# Mutating a nanobody against a UBP-type domain-containing protein

The target was a UBP-type domain-containing protein, or possibly one domain of it.

Target sequence: MATCEHVRSLPAQDPAPNTPDGCEECLALGARWVHLRLCLGCGHVGCCDSSPNKHASAHFEKEGHPVARSFEPGEDWRWCFVDELIV

Starting nanobody, numbered sequentially rather than by an antibody scheme: EVQLVESGGGVVQPGRSLRLSCAASGFPISSGGMHWVRQAPGKGLEWIGNIASRGTTHYNPSLKSLVTISRDDSTNTLYLQMNSLRAEDTAIYYCARLDGSGGRSPFDFDYWGKGTLVTVSS

Predicted complex (target, then binder):
Amino acid sequence: MATCEHVRSLPAQDPAPNTPDGCEECLALGARWVHLRLCLGCGHVGCCDSSPNKHASAHFEKEGHPVARSFEPGEDWRWCFVDELIV
Amino acid sequence: EVQLVESGGGVVQPGRSLRLSCAASGFPISSGGMHWVRQAPGKGLEWIGNIASRGTTHYNPSLKSLVTISRDDSTNTLYLQMNSLRAEDTAIYYCARLDGSGGRSPFDFDYWGKGTLVTVSS
Repeated sequence: MATCEHVRSLPAQDPAPNTPDGCEECLALGARWVHLRLCLGCGHVGCCDSSPNKHASAHFEKEGHPVARSFEPGEDWRWCFVDELIV
Repeated sequence: EVQLVESGGGVVQPGRSLRLSCAASGFPISSGGMHWVRQAPGKGLEWIGNIASRGTTHYNPSLKSLVTISRDDSTNTLYLQMNSLRAEDTAIYYCARLDGSGGRSPFDFDYWGKGTLVTVSS
């Protein structure tokens, strides 16, 4: 996949996940998620767009951090919300 | 119903150019990211590039000098311009759409076209 400018701006090291056990907002609400995404700008753990609440996308809309990584076991792909591609 | 239909494939000589089209129906083509992907005989999928909803394009670095992606929102059509075609460009070319970050793999697109075959042969 191509590298976008938002990926090139990231720190060399992924941030520590704020809530390693699940979506931060879903845990507080007692809600369900499908897959988890780790925000590479700050360490927010949010639920994916297949989830009812879509907290990872909401985090992007609120905080402007463009890149999240899959936070699922065995997955290392990243998503750029601005450029709408896997990077 | 969401549909993607590619056209414009066929047999072309090396060194020539070809433009592929992808007609979209059931959604506005500008409402999300649109992608081109190809599969050469006996090979895996190769991502060519995308055009984001806002119009920004990104390309596979190995193909960047050979291809251009564009779209026409008024006809709801995605295009792939290919130049200086080589035998290794022989493949089935697919357009694909990704609505968000819900998948589990790099090629987990939500919608795919049927593909159009391009054969580069003298």

All structures and binding effects described here were computed, and none was measured.

## Mutant 1: S101->D and D110->N

In the binder's CDR3, S101 hydrogen-bonded through its backbone to target R37 and D49 and rested against target W79, while D110 had no lasting contact. Once S101->D and D110->N were introduced, the nanobody became a tighter binder in the prediction.

D101 formed a salt bridge with target R37, hydrogen-bonded to the backbone of target D49 and added packing against target C48 and F81. These gains probably outweighed the nearby negative charge of D49 and the contacts lost by binder G103 and R104, although neither mutation was tested alone. Both were carried forward in the running best.

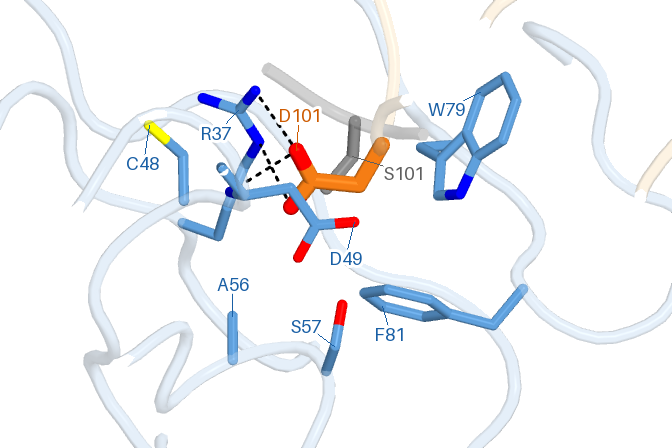
S101->D among target R37, C48, D49, W79 and F81, with the old side chain gray, the new one orange and target residues blue. Throughout, dashed lines are the polar contacts of just the one model drawn; the text follows the consensus of the predictions, so the two can differ.

## Mutant 2: L98->D

Binder L98, in CDR3, lay against target W79. The predicted affinity conferred by L98->D trailed that of the running best by a wide margin.

No reliable bound structure emerged. With the rest of CDR3 as it then stood, the loop may have been unable to accommodate a charge beside the tryptophan ring. The leucine stayed.

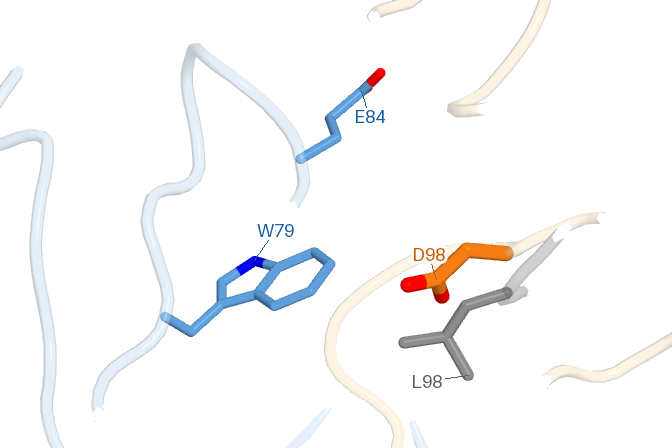
L98->D with target W79 and E84.

## Mutant 3: H58->R

In CDR2, binder H58 sat against target C4, D83 and L85. With H58->R, the binder was predicted to hold the target less firmly.

Arginine made a salt bridge with target D83 and still touched L85, but lost C4. The fit of the compact histidine ring seemingly mattered more than an added charge pair, and H58 was retained.

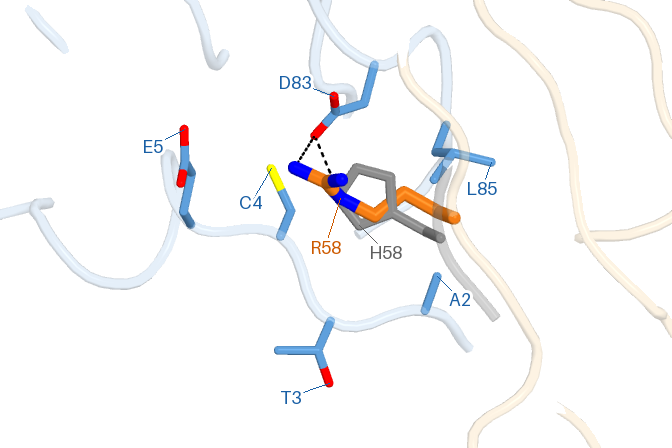
H58->R with target C4, D83, L85 and their neighbors.

## Mutant 4: S53->T

Binder S53, in CDR2, hydrogen-bonded to target E84 through both backbone and side chain. The S53->T variant was assessed, and its computed binding was weaker than that of the running best.

Threonine kept both bonds, and binder A52 and D101 even gained contacts, so the contacts did not explain the decline. The mutation was dropped.

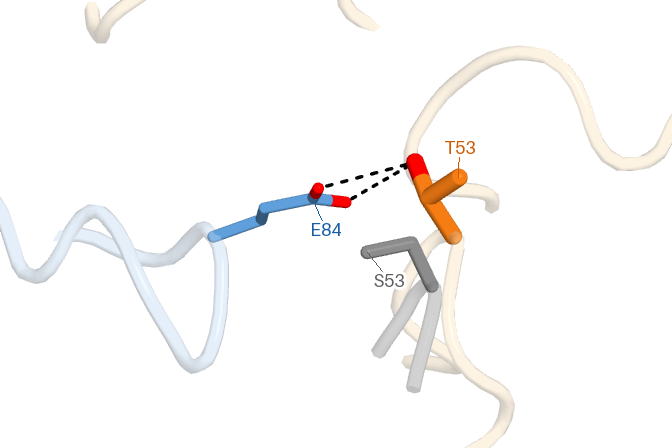
S53->T beside target E84.

## Mutant 5: R54->K and G100->Y

Binder R54, in CDR2, had no persistent partner in the running best, and G100, in CDR3, only grazed target D49 and W79. The modelled effect of R54->K with G100->Y was a probable impairment.

K54 brushed target V82 and D83, and Y100 leaned on target D49. Binder H35 gained contacts, but D101 lost its packing with target C48 and hydrogen bonds to R37 and D49. The tyrosine may have displaced its neighbor, though the lysine could also have contributed. Neither was kept.

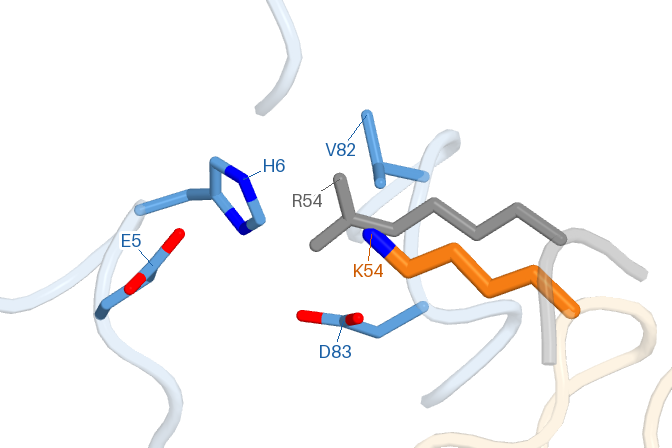
R54->K with target E5, H6, V82 and D83.

## Mutant 6: D101->F

Binder D101 paired with target R37 and touched C48, D49, W79 and F81. Once D101->F was introduced, the nanobody was predicted to become a weaker binder.

Phenylalanine spread across a broad target patch including A68, R69, S70, W77 and W79, and the adjoining binder residues gained contacts. The salt bridge, however, was gone. Charge pairing with R37 was apparently worth more here than extra packing, and D101 remained.

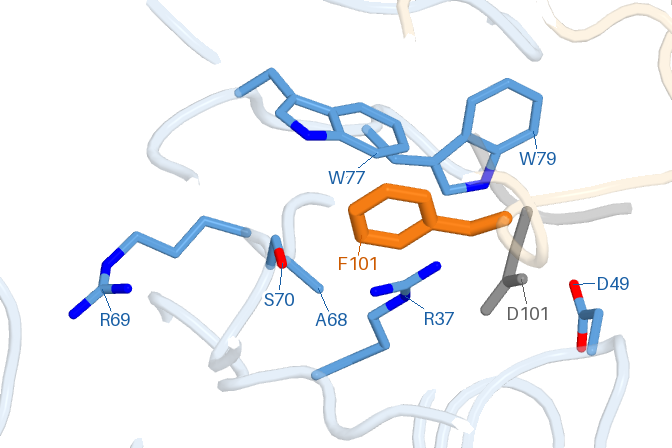
D101->F among target R37, D49, A68, R69, S70, W77 and W79.

## Mutant 7: S53->N and G102->V

Binder S53 hydrogen-bonded to target E84, while G102, in CDR3, lightly touched target W77, W79 and I86. The expected affinity conferred by S53->N and G102->V fell far below that of the running best.

The binder could not be placed with confidence, and the pair was discarded. Asparagine might have spoiled the bonding to E84, or valine might have strained a turn that needed glycine.

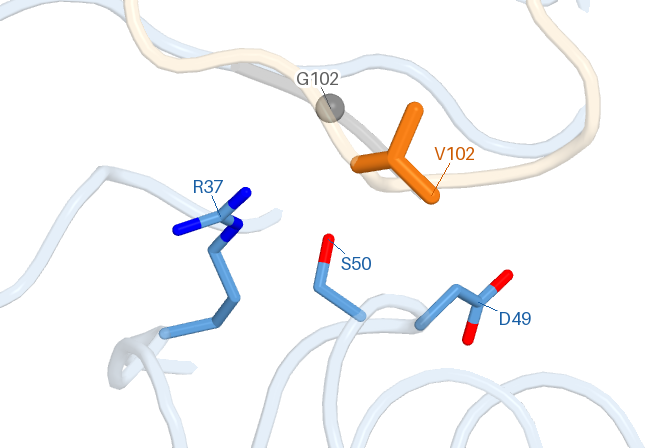
G102->V with target R37, D49 and S50.

## Mutant 8: G33->D and D101->Y

The backbone of binder G33, in CDR1, hydrogen-bonded to target E84, and binder D101 held the salt bridge to target R37. With G33->D and D101->Y, the modelled binder held the target far less firmly.

Its bound position was too uncertain to interpret. Placing an acid near E84 and removing the acid that paired with R37 were both plausible costs. The running best was unchanged.

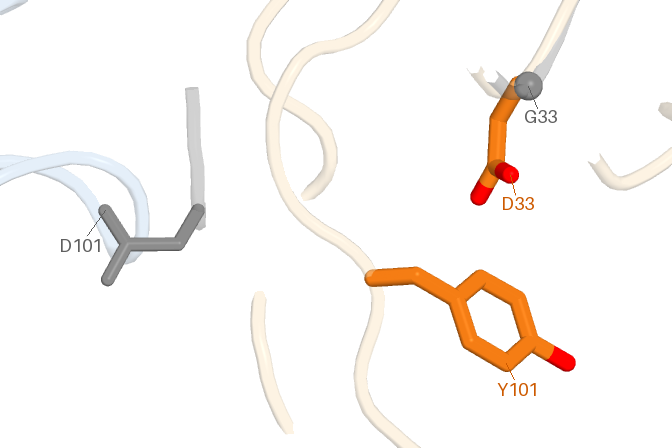
The binder mutations D101->Y and G33->D.

## Mutant 9: L98->D and S105->G

Within CDR3, binder L98 rested on target W79 and S105 just reached target I86. For the variant combining L98->D with S105->G, predicted binding was stronger than that of the running best.

D98 still lay against W79, and G105 skimmed target W77 and I86. Binder H35 and N50 gained hydrogen bonds to the backbone of target E84, and H35 also met target L85, while binder D101 lost touch with W79.

This design differed from mutant 2 only by S105->G, so the glycine made the difference when aspartate occupied position 98. It perhaps let CDR3 adopt a shape that serine disfavored, an example of how one mutation's effect can depend on another. Both mutations entered the running best.

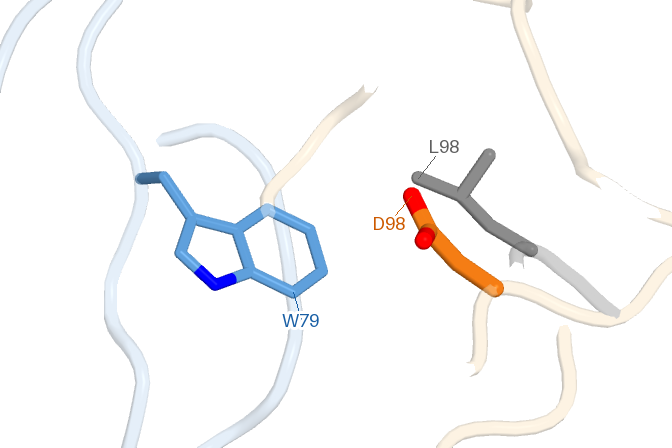
L98->D beside target W79.

## Mutant 10: D98->L and D101->F

Binder D98 touched target W79, and binder D101 engaged target R37, C48, D49 and F81. The prediction for D98->L with D101->F was a probable impairment, and a large one.

L98 kept the W79 contact. F101 packed against target residues including A68, W77 and W79 but gave up the salt bridge, and binder P106 lost target W77. As in mutant 6, the missing charge was a likely cause, although the share due to position 98 was unresolved. Both aspartates stayed.

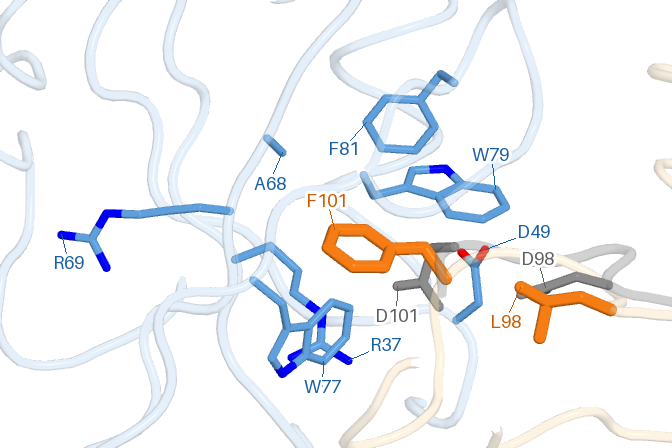
D101->F and D98->L among target R37, D49, A68, W77, W79 and F81.

## Mutant 11: T56->S

Binder T56, in CDR2, made only glancing contact with target D83. Once T56->S was introduced, the nanobody was computed to be neither a tighter nor a weaker binder.

Serine formed a hydrogen bond to D83. Such a bond may bring little net gain when it merely replaces bonds to water. The running best kept T56.

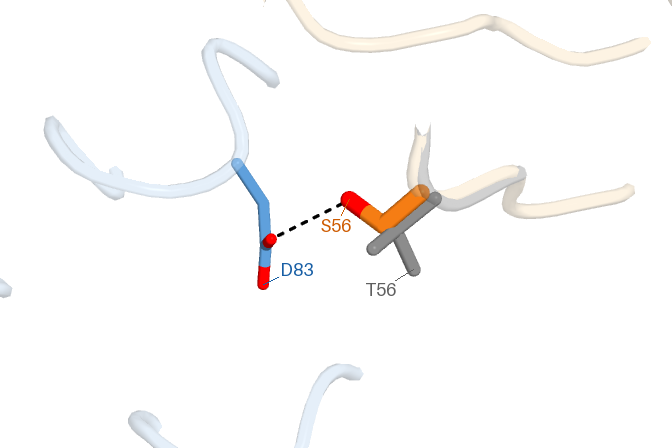
T56->S beside target D83.

## Mutant 12: R54->K and G102->E

In this running best, binder R54 lay against target V82 and formed a salt bridge with D83. Binder G102 grazed target R37, W77, W79 and I86. The predicted affinity conferred by R54->K and G102->E lagged far behind that of the running best.

No dependable complex was obtained, and neither mutation was kept. Lysine preserved the charge but lacked arginine's reach, while glutamate may have crowded the loop. Either could have been responsible.

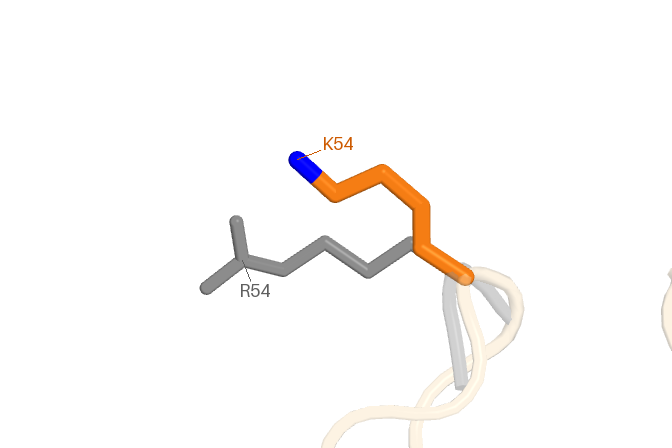
The binder mutation R54->K.

## Mutant 13: G105->H

Binder G105 lay at the edge of contact with target W77 and I86. With G105->H, the binder was expected to hold the target much less firmly.

The bound arrangement was uncertain. Together with mutant 9, the result suggested that this position benefited from glycine's small size or backbone freedom. G105 was retained.

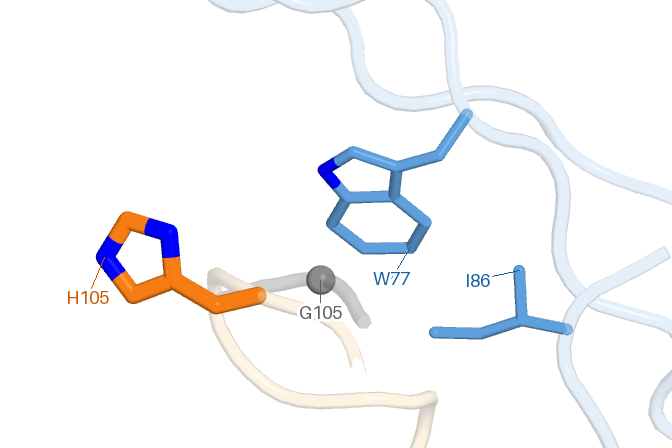
G105->H with target W77 and I86.

## Mutant 14: G103->E

Binder G103, in CDR3, made a backbone hydrogen bond to target R37. When the G103->E variant was assessed, its modelled binding was far weaker than that of the running best.

It yielded no trustworthy structure and was set aside. An acid near an arginine might look attractive, but this stretch of loop probably needed glycine to present its backbone to the target.

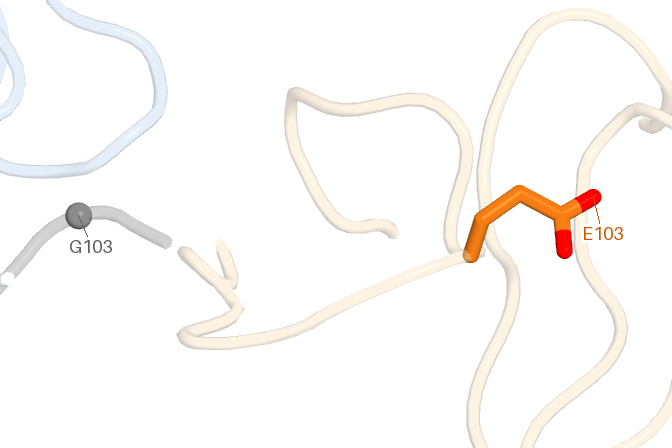
The binder mutation G103->E.

## Mutant 15: S30->R and H58->Y

Binder S30, in CDR1, had no regular contact, whereas H58 nestled against target C4, D83 and L85. S30->R with H58->Y was computed as a probable impairment of large size.

The binder found no well-defined position. Tyrosine may have been too large for the histidine's site, in line with mutant 3, but an effect of R30 could not be excluded. Both were dropped.

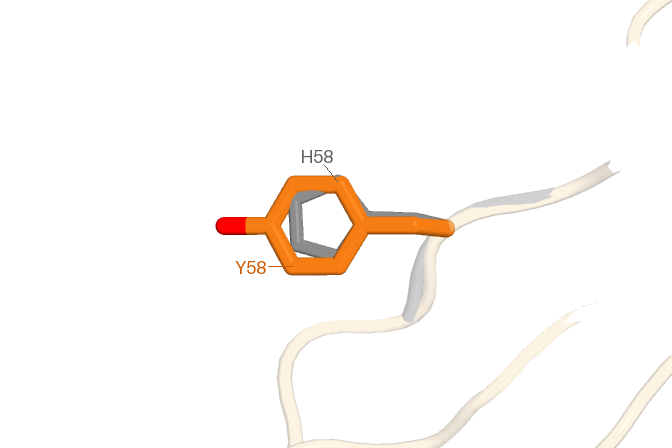
The binder mutation H58->Y.

## Mutant 16: N50->R and A52->W

In CDR2, binder N50 hydrogen-bonded to the backbone of target D83 and E84 and touched L85, while binder A52 sat against D83. Once N50->R and A52->W were introduced, the nanobody became a far weaker binder in the prediction.

No convincing complex was modelled. Two bulky side chains had replaced small ones at a close approach to the target, so crowding by one or both was likely. Neither was carried forward.

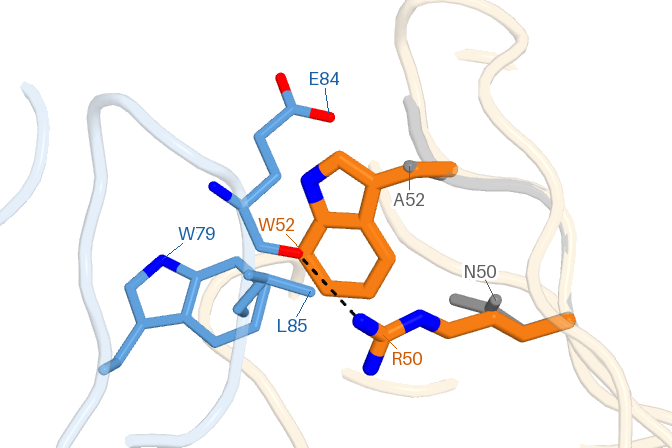
N50->R and A52->W with target W79, E84 and L85.

## Mutant 17: D98->Y

Binder D98 rested against target W79. The predicted affinity conferred by D98->Y far exceeded that of the running best.

Tyrosine packed against both W79 and target I86. Binder D101 also regained its contact with W79 and a backbone hydrogen bond to target D49. The aromatic ring probably covered a nonpolar patch that neither leucine nor aspartate had spanned, and may have steadied the loop. This mutant became the running best.

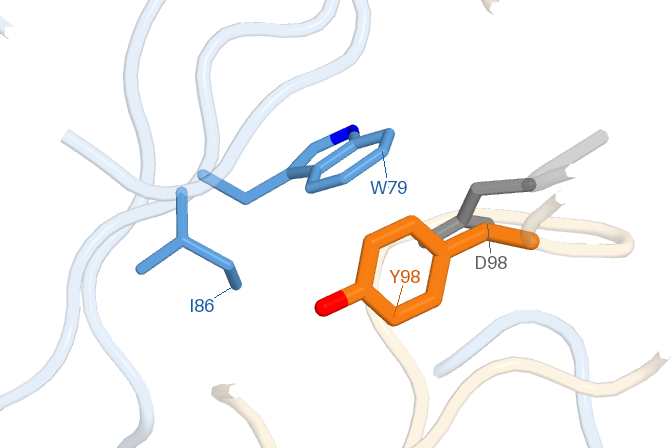
D98->Y with target W79 and I86.

## The final design

Mutant 17 was the best design overall, with a confidently modelled interface and far stronger predicted binding than the starting nanobody. Its net mutations were L98->Y, S101->D, S105->G and D110->N, the last with no demonstrated role of its own.

Final sequence: EVQLVESGGGVVQPGRSLRLSCAASGFPISSGGMHWVRQAPGKGLEWIGNIASRGTTHYNPSLKSLVTISRDDSTNTLYLQMNSLRAEDTAIYYCARYDGDGGRGPFDFNYWGKGTLVTVSS

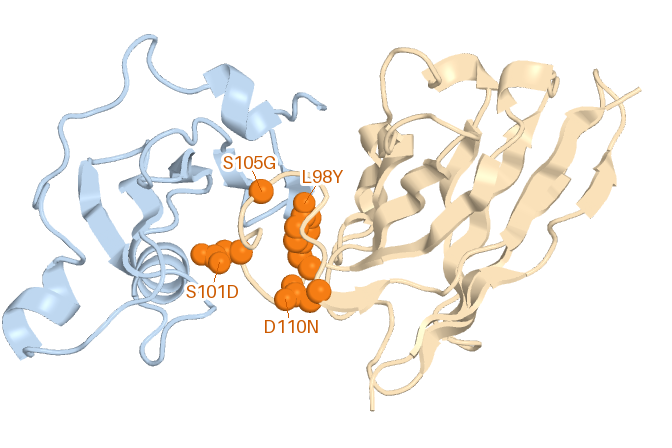
The whole final complex, with the target pale blue, the binder pale orange and side chains that differ from the start as orange spheres.

## What this target wants from a binder

In CDR3, the predictions favored tyrosine at binder position 98 to cover target W79 and I86, and aspartate at 101 to pair with target R37. They also favored glycine at 103 and 105, and possibly at 102, which was only mutated in pairs. Binder R104, paired with target E75, and binder P106, against target W77 and I86, completed this side of the interface but were never varied.

The target stretch from V82 to L85 was held by binder G33, H35, framework W47 and CDR2. Here the predictions favored the original residues: serine at 53 to bond with target E84 and histidine at 58 to fit against target C4, D83 and L85. Paired mutations gave less direct support for keeping binder N50 and A52 small and R54 as the partner of target D83. Position 56 accepted threonine or serine.

The predictions argued against putting bulky side chains on the CDR3 glycines, enlarging the close-fitting CDR2 residues, or trading the charge at 101 for an aromatic ring, even when the ring touched more of the target.